Interviewer: Which surface does the binder cover on fatty acid-binding protein homolog 7, from Rhabditomorpha?

The target sequence: MASMNDFIGRWKLVQTENFDEYMKEIGVGLITRKAAAHLKPILEIRLDGETWNFDQFSTFKNTKLSFKLGEEFVENSPDDRTYNSLFTFENGKLTHRQNKIKENHKSSVLTTWLENGKLIQTYQSGDVICRREWERE

The starting minibinder: PSPALRRRILRLQPRVAAFLRRVRRRQAEVAGSGDGEEKKRLAQLESVAKQILSILKSALQEEDEEDAEEKLEVAERLLEDLIEEAQ

Structure prediction before any mutation:
């Protein structure tokens, strides 16, 4: 069974499905969605003590996310959405729950696991599900 | 970046600046209107145009030629998308 330490490293996005529909569902504007289609992000995953760091790099925007497993925190997205968020890891899968704080925002659940050497993610909000796949850089 | 690539970056900057001025003129035209959706759309166009300018400034400071060219290409495609959306 995979350990979360197996996620550590640099990952290149190689496959994406339904990401535009997911972004639309959570309220990302059209121009930002079009910008995302041109990007080839790198995800860097690091552990410092008990703090995990998920840093995403692209030409358009870099984002940084730090968390400890099992600890709720306030997460702010670059496009001004806010969440009460929680990361948990069980049975080889990392679950990132984004519970909306504002009435007009949408909650989301992101799941990450390893499959055949690839890092696989699903993003879900309501009935909309996105899948993204990453390979080691 | 090389002198040739630097010239390409510098040629794009005034096109983005001109686009941003067009957006700001339109914002002024609708400032007294009740068209909240158009105001939001114009704010989004303005925000992305500013980001394109930031990308181009970063490209001018980039020492690696390939990295600078990638930034320029992203900026060019983003500007094309902005112009299309503005119509």
């Amino acid at each position: 069974m995979a350990s979360m330490n197996d996620f550590i490293g640099r990952w290149k996005l190689v496959q994406t499905e339904n990401f535009d529909e997911y972004m639309k569902e959570i309220g990302v504007g059209l121009i930002t969605r079009k910008a995302a289609a041109h990007l080839k992000p790198i995800l860097e995953i690091r552990l410092d003590g008990e703090t995990w760091n998920f840093d995403q790099f692209s030409t358009f925007k870099n984002t940084k996310l730090s968390f400890k497993l099992g600890e709720e925190f306030v997460e702010n997205s670059p496009d001004d959405r806010t969440y009460n968020s929680l990361f948990t890891f069980e049975n080889g899968k990392l679950t990132h729950r984004q519970n909306k704080i504002k009435e007009n925002h949408k909650s989301s659940v992101l799941t990450t696991w390893l499959e055949n050497g690839k890092l696989i993610q699903t993003y879900q909000s309501g009935d909309v599900i996105c899948r993204r796949e990453w390979e080691r850089e | 970046p090389s002198p040739a690539l630097r010239r390409r970056i510098l040629r794009l900057q005034p096109r983005v600046a001109a686009f941003l001025r067009r957006v700001r003129r339109r914002q002024a035209e609708v400032a007294g209107s009740g068209d909240g959706e158009e105001k939001k759309r114009l704010a989004q166009l303005e925000s992305v145009a500013k980001q394109i300018l930031s990308i181009l400034k970063s490209a001018l400071q980039e020492e690696d030629e390939e990295d600078a060219e990638e930034k320029l290409e992203v900026a060019e495609r983003l500007l094309e998308d902005l112009i299309e959306e503005a119509q």

Designer: A helical stretch bearing the target's Ile31, Lys34, Ala35 and His38, plus a loop carrying Thr59 and Phe60. The binder lays its second and third helices across them. Every structure and binding effect here is computed, not measured. Each round mutates the working design, the best so far, and is compared with it.

Interviewer: How is binding affected by Gln51Phe + Glu85Asn?

Designer: Negatively, in the prediction. The binder's Gln51 lies against the target's Phe60, and Glu85 against Ile31. The variant has no reliable placement, so its new contacts are unknown.

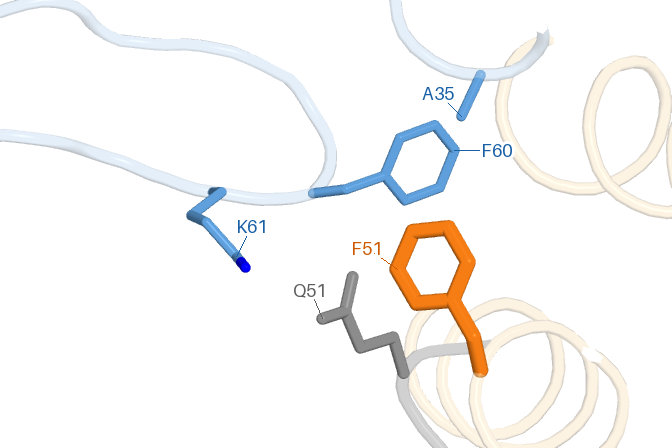
Gln51Phe near target Ala35, Phe60 and Lys61, with the old side chain gray, the new one orange and target residues blue. These views use one predicted model apiece and draw its polar contacts as dashes; some don't hold up in repeat predictions, and the text doesn't count them.

Interviewer: Is the Val48Thr + Leu82Val variant predicted to bind more strongly?

Designer: No, more weakly, with an uncertain pose. Both original residues touch the target's Ile31. Adding a hydroxyl to one and shortening the other may erode that nonpolar cover.

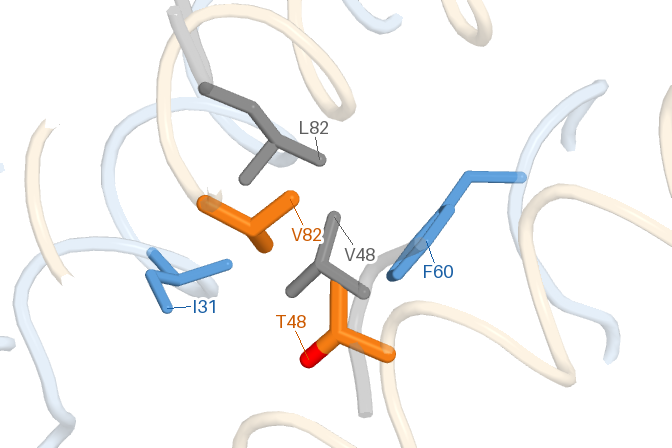
Val48Thr + Leu82Val near target Ile31 and Phe60.

Interviewer: Tighter or looser after Gln51His + Leu78Phe?

Designer: Looser, as modelled, and the docking is unresolved. Leu78 meets the target's Ala35 and Phe60, and Gln51 also meets Phe60. Two rigid rings might crowd that spot.

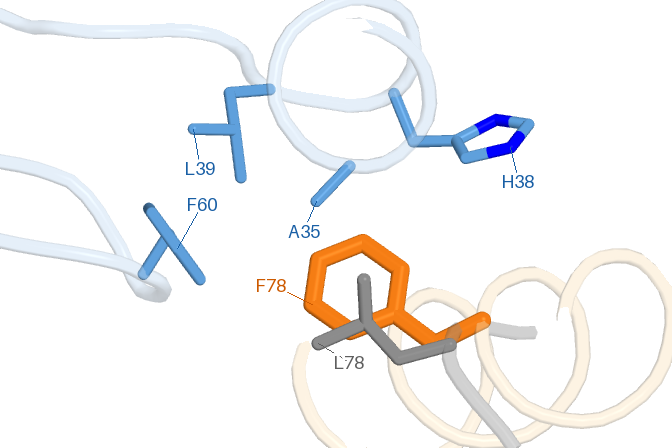
Leu78Phe near target Ala35, His38, Leu39 and Phe60.

Interviewer: Is binding impaired by Arg77Ile + Leu78Met?

Designer: Yes, predicted to be. Arg77 rests against the target's His38, and flexible methionine replaces the branched leucine next door. Without a dependable pose, the contacts offer no explanation.

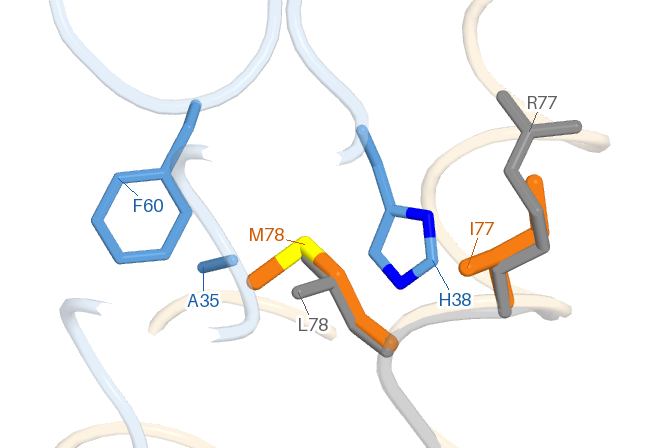
Arg77Ile + Leu78Met, overlaid on the earlier pose, near target Ala35, His38 and Phe60.

Interviewer: Does Gln51Ala + Asp81Asn + Glu85Phe make the association less stable?

Designer: Yes, it is computed to be less stable, with no settled arrangement. Alanine shortens the reach toward the target's Phe60, and the others remove negative charges near its Lys34, which Asp81 touches. Either could matter.

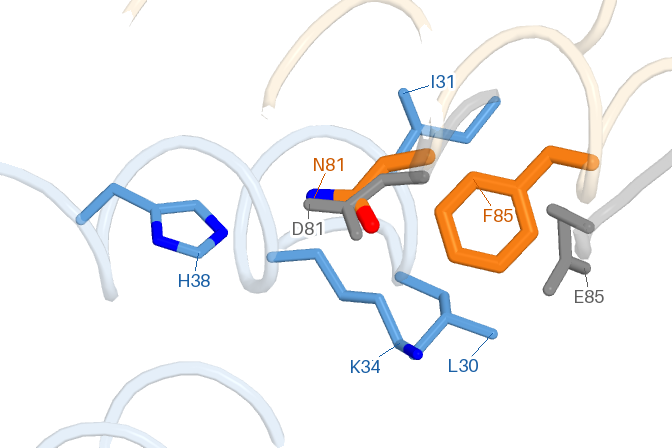
Asp81Asn + Glu85Phe near target Leu30, Ile31, Lys34 and His38.

Interviewer: What does Val74Asn + Leu82Lys do to binding?

Designer: It lowers predicted binding and leaves the pose doubtful. Val74 touches the target's Thr59, and Leu82 its Ile31. Polar replacements are plausibly costly to bury there.

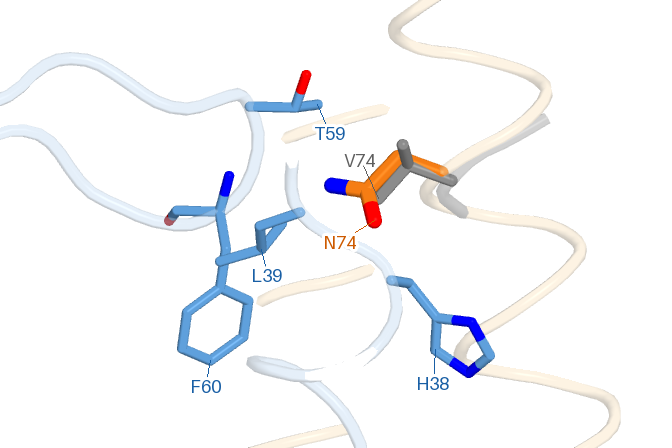
Val74Asn, overlaid on the earlier pose, near target His38, Leu39, Thr59 and Phe60.

Interviewer: Should Lys71Trp + Glu85Pro bind more strongly?

Designer: No, the prediction is weaker, with no trustworthy placement. Tryptophan adds bulk where Lys71 meets the target's Thr59, while proline, lacking a backbone NH, may disturb the third helix's end.

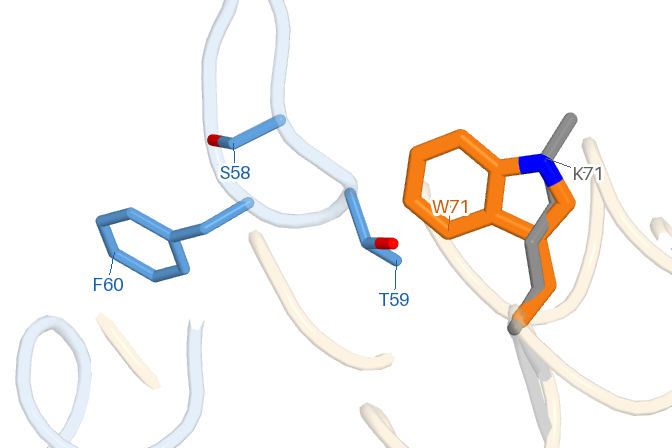
Lys71Trp, overlaid on the earlier pose, near target Ser58, Thr59 and Phe60.

Interviewer: Tighter or looser with Leu78Glu + Asp81Asn?

Designer: Looser is the expectation, and the pose is unclear. Glutamate puts charge where leucine meets the target's nonpolar Ala35 and Phe60, while asparagine removes charge beside Lys34. The starting sequence remains the working design.

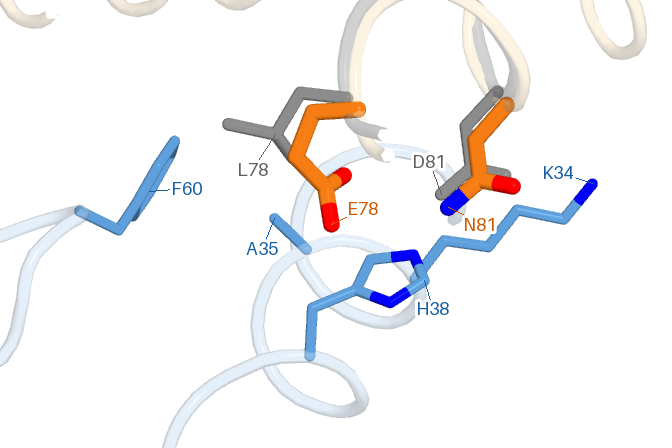
Leu78Glu + Asp81Asn, overlaid on the earlier pose, near target Lys34, Ala35, His38 and Phe60.

Interviewer: Does Leu78Ile + Glu85Val impair binding?

Designer: Not at all; predicted binding is enhanced. Ile78 keeps the target's Ala35 and Phe60 and adds His38. Position 85 moves from Ile31 to Leu30 and Lys34. Elsewhere, the binder's Val48 gains Phe60, while Leu82 loses Ile31. Broader nonpolar contact may explain the gain, though neither mutation is tested alone. Both enter the working design.

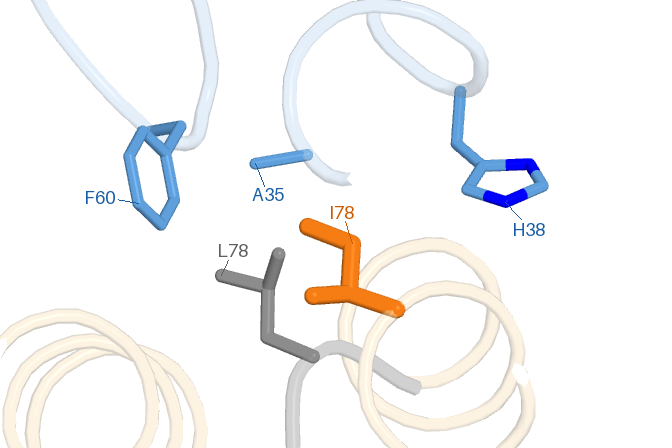
Leu78Ile near target Ala35, His38 and Phe60.

Interviewer: Is the association less stable with Gln44Asp + Gln51Leu + Ile78Tyr?

Designer: Yes, far less in the model, and no clear pose emerges. Gln44 touches the target's Ile31, and Gln51 its Phe60. Tyrosine may be too large for isoleucine's place among Ala35, His38 and Phe60, but the three effects can't be separated.

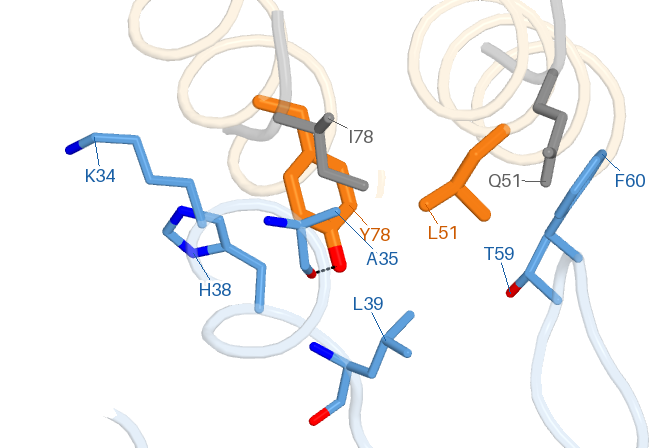
Gln51Leu + Ile78Tyr near target Lys34, Ala35, His38, Leu39, Thr59 and Phe60.

Interviewer: How does binding respond to Ile55Lys + Asp81Leu?

Designer: Very negatively, by prediction, with the placement in doubt. Ile55 covers the target's Thr59 and Phe60, while Asp81 touches Lys34 and hydrogen-bonds to His38. Lysine brings charge to a largely nonpolar contact, and leucine's side chain cannot make that bond.

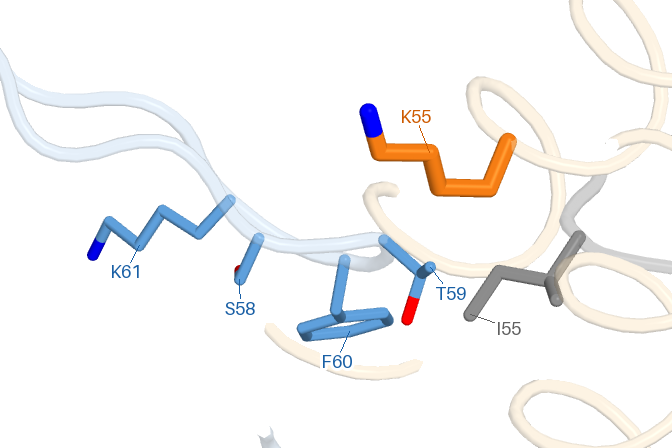
Ile55Lys near target Ser58, Thr59, Phe60 and Lys61.

Interviewer: Is Gln44Asn + Glu73Asp + Asp81Thr predicted to bind more strongly?

Designer: No, more weakly. Asn44 still touches the target's Ile31, position 73 has no steady contact either way, and Thr81 keeps Lys34 and the His38 bond. Val85 picks up Ile31, but Ile78 loses His38. That loss, or the missing charge beside Lys34, might be responsible. The working design stands.

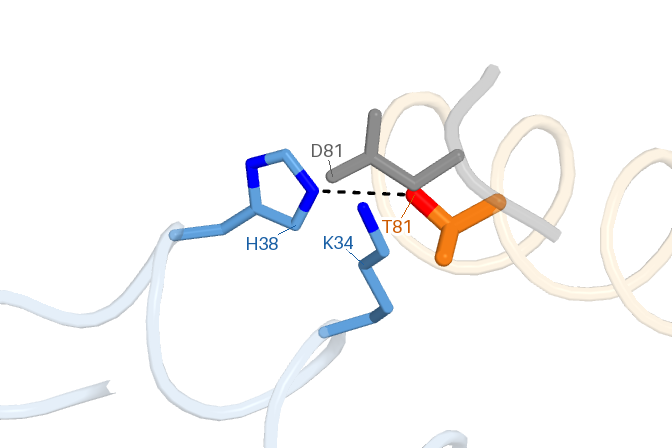
Asp81Thr near target Lys34 and His38.

Interviewer: Tighter or looser after Glu37Ala + Gln44Asp + Arg77Gly?

Designer: Much tighter, as computed. Position 37 has no lasting target contact before or after, and Asp44 retains the contact with Ile31. Where arginine leaned on the target's His38, Gly77 hydrogen-bonds to it through the backbone. Removing the side chain may let the helix approach more closely, although credit belongs to the trio. All three join the working design.

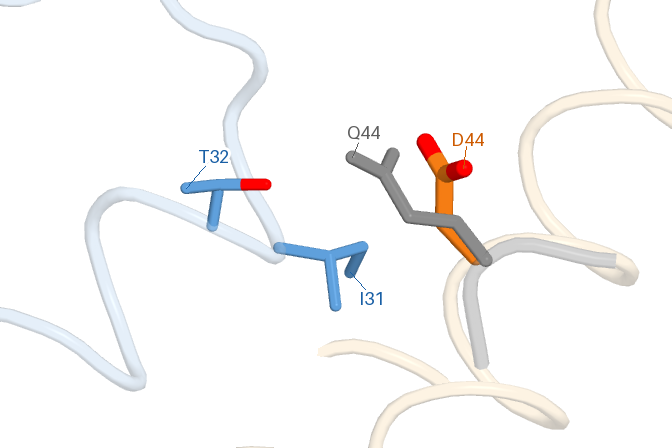
Gln44Asp near target Ile31 and Thr32.

Interviewer: Is binding impaired by Val48Met + Gln51Met + Lys71Arg?

Designer: Yes, according to the prediction. Met48 adds the target's Ala35 to Ile31 and Phe60, and Arg71 keeps Thr59. Met51 still touches Phe60 but loses glutamine's hydrogen bond to its backbone, which may outweigh the extra contact.

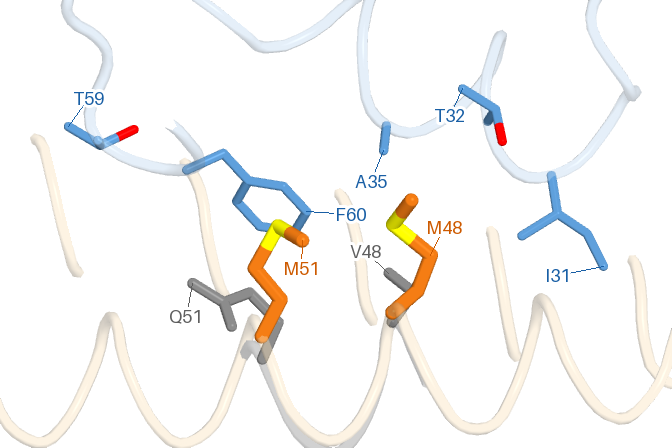
Val48Met + Gln51Met near target Ile31, Thr32, Ala35, Thr59 and Phe60.

Interviewer: Does Lys71Leu + Gly77Asn + Val85Leu destabilize the association?

Designer: Yes, greatly, as modelled. Leu71 only grazes the target's Thr59, which lysine contacts well. Asn77 touches His38 but gives up the backbone bond. Leu85 meets Leu30, Ile31 and Lys34 just as valine does, so I suspect the other two.

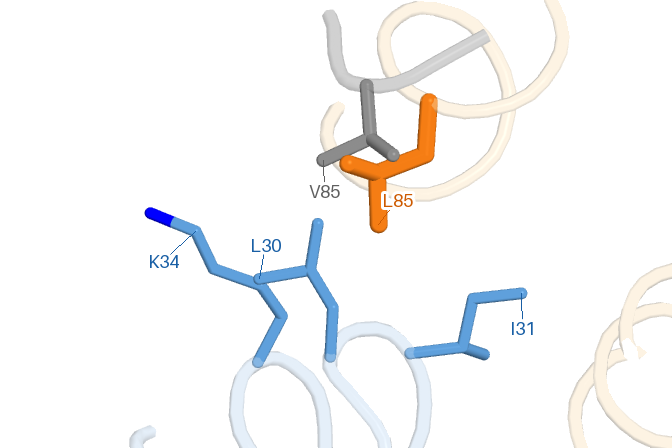
Val85Leu near target Leu30, Ile31 and Lys34.

Interviewer: How is binding affected by Asp44Tyr + Val85Ile?

Designer: Very negatively in the prediction, with no convincing pose. Both original residues touch the target's Ile31, and both replacements are larger, so crowding is possible. The working design is unchanged.

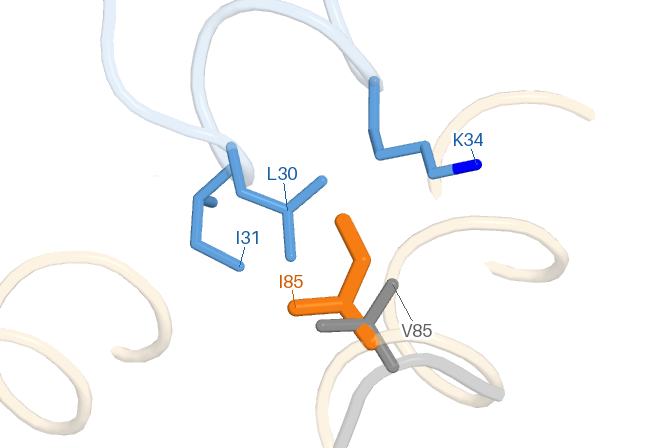
Val85Ile, overlaid on the earlier pose, near target Leu30, Ile31 and Lys34.

Interviewer: Is the Leu45Ala + Glu70Lys variant predicted to bind more strongly?

Designer: Yes, more strongly. Ala45 retains little of leucine's contact with the target's Ile31, and Lys70 loses glutamate's faint touch on Thr59. However, the binder's Arg41 now reaches Ile31, perhaps using the freed room. The contacts only partly explain the gain. Both mutations carry forward.

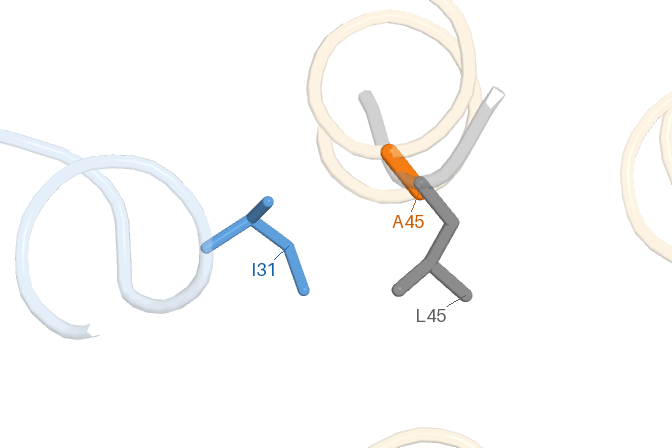
Leu45Ala near target Ile31.

Interviewer: Tighter or looser after Pro14Val + Ser58Arg?

Designer: Looser, as predicted. Neither binder position has a steady target contact beforehand, and Val14, in the first helix, gains none. Arg58 forms a hydrogen bond to the backbone of the target's Thr59, but Arg41 loses Ile31. An added bond need not improve the whole interface.

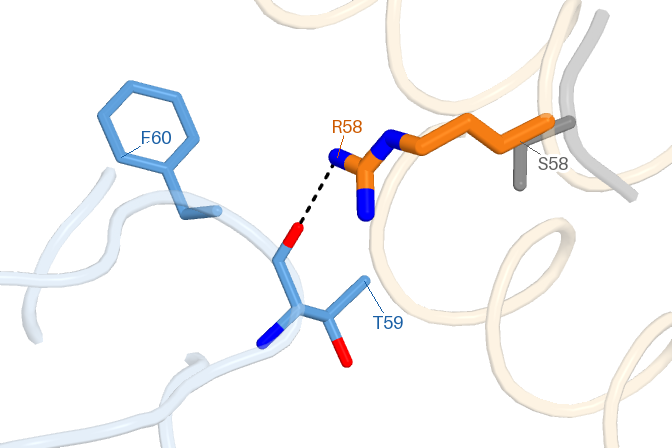
Ser58Arg near target Thr59 and Phe60.

Interviewer: Which design comes out best?

Designer: The one carrying Glu37Ala + Gln44Asp + Leu45Ala + Glu70Lys + Arg77Gly + Leu78Ile + Glu85Val. It is predicted to bind far better than the start, with a confidently modelled interface.

Its sequence: PSPALRRRILRLQPRVAAFLRRVRRRQAEVAGSGDGAEKKRLADAESVAKQILSILKSALQEEDEEDAEKKLEVAEGILEDLIEVAQ

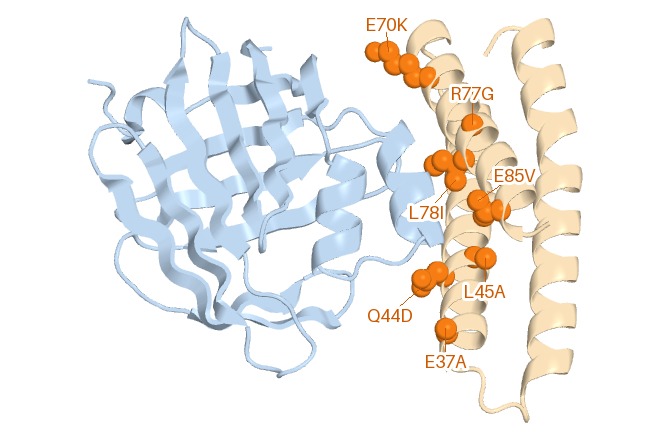
The final complex, with the target pale blue, the binder pale orange and side chains differing from the start as orange spheres.

Interviewer: What does this target want from a binder?

Designer: The predictions favor compact nonpolar side chains at the core: binder Val48 against the target's Ile31, Ala35 and Phe60, Ile78 against Ala35, His38 and Phe60, and Ile55 against Thr59 and Phe60. Leu82 covers Ile31, and Val85 meets Leu30 and Lys34.

Around that core, they favor polar partners and some room. The target's His38 makes hydrogen bonds with the binder's Gly77 backbone and with Asp81, which also touches Lys34. Binder Gln51 suits Phe60, long Lys71 joins Val74 at Thr59, and Arg41 and Asp44 flank Ile31 with a small alanine at 45.

They disfavor aromatic rings at binder positions 44, 51, 71, 78 and 85, charge at 55, 78 or 82, and replacing Asp81 with a neutral residue. Because every mutation arrives with others, these preferences are inferences from combinations.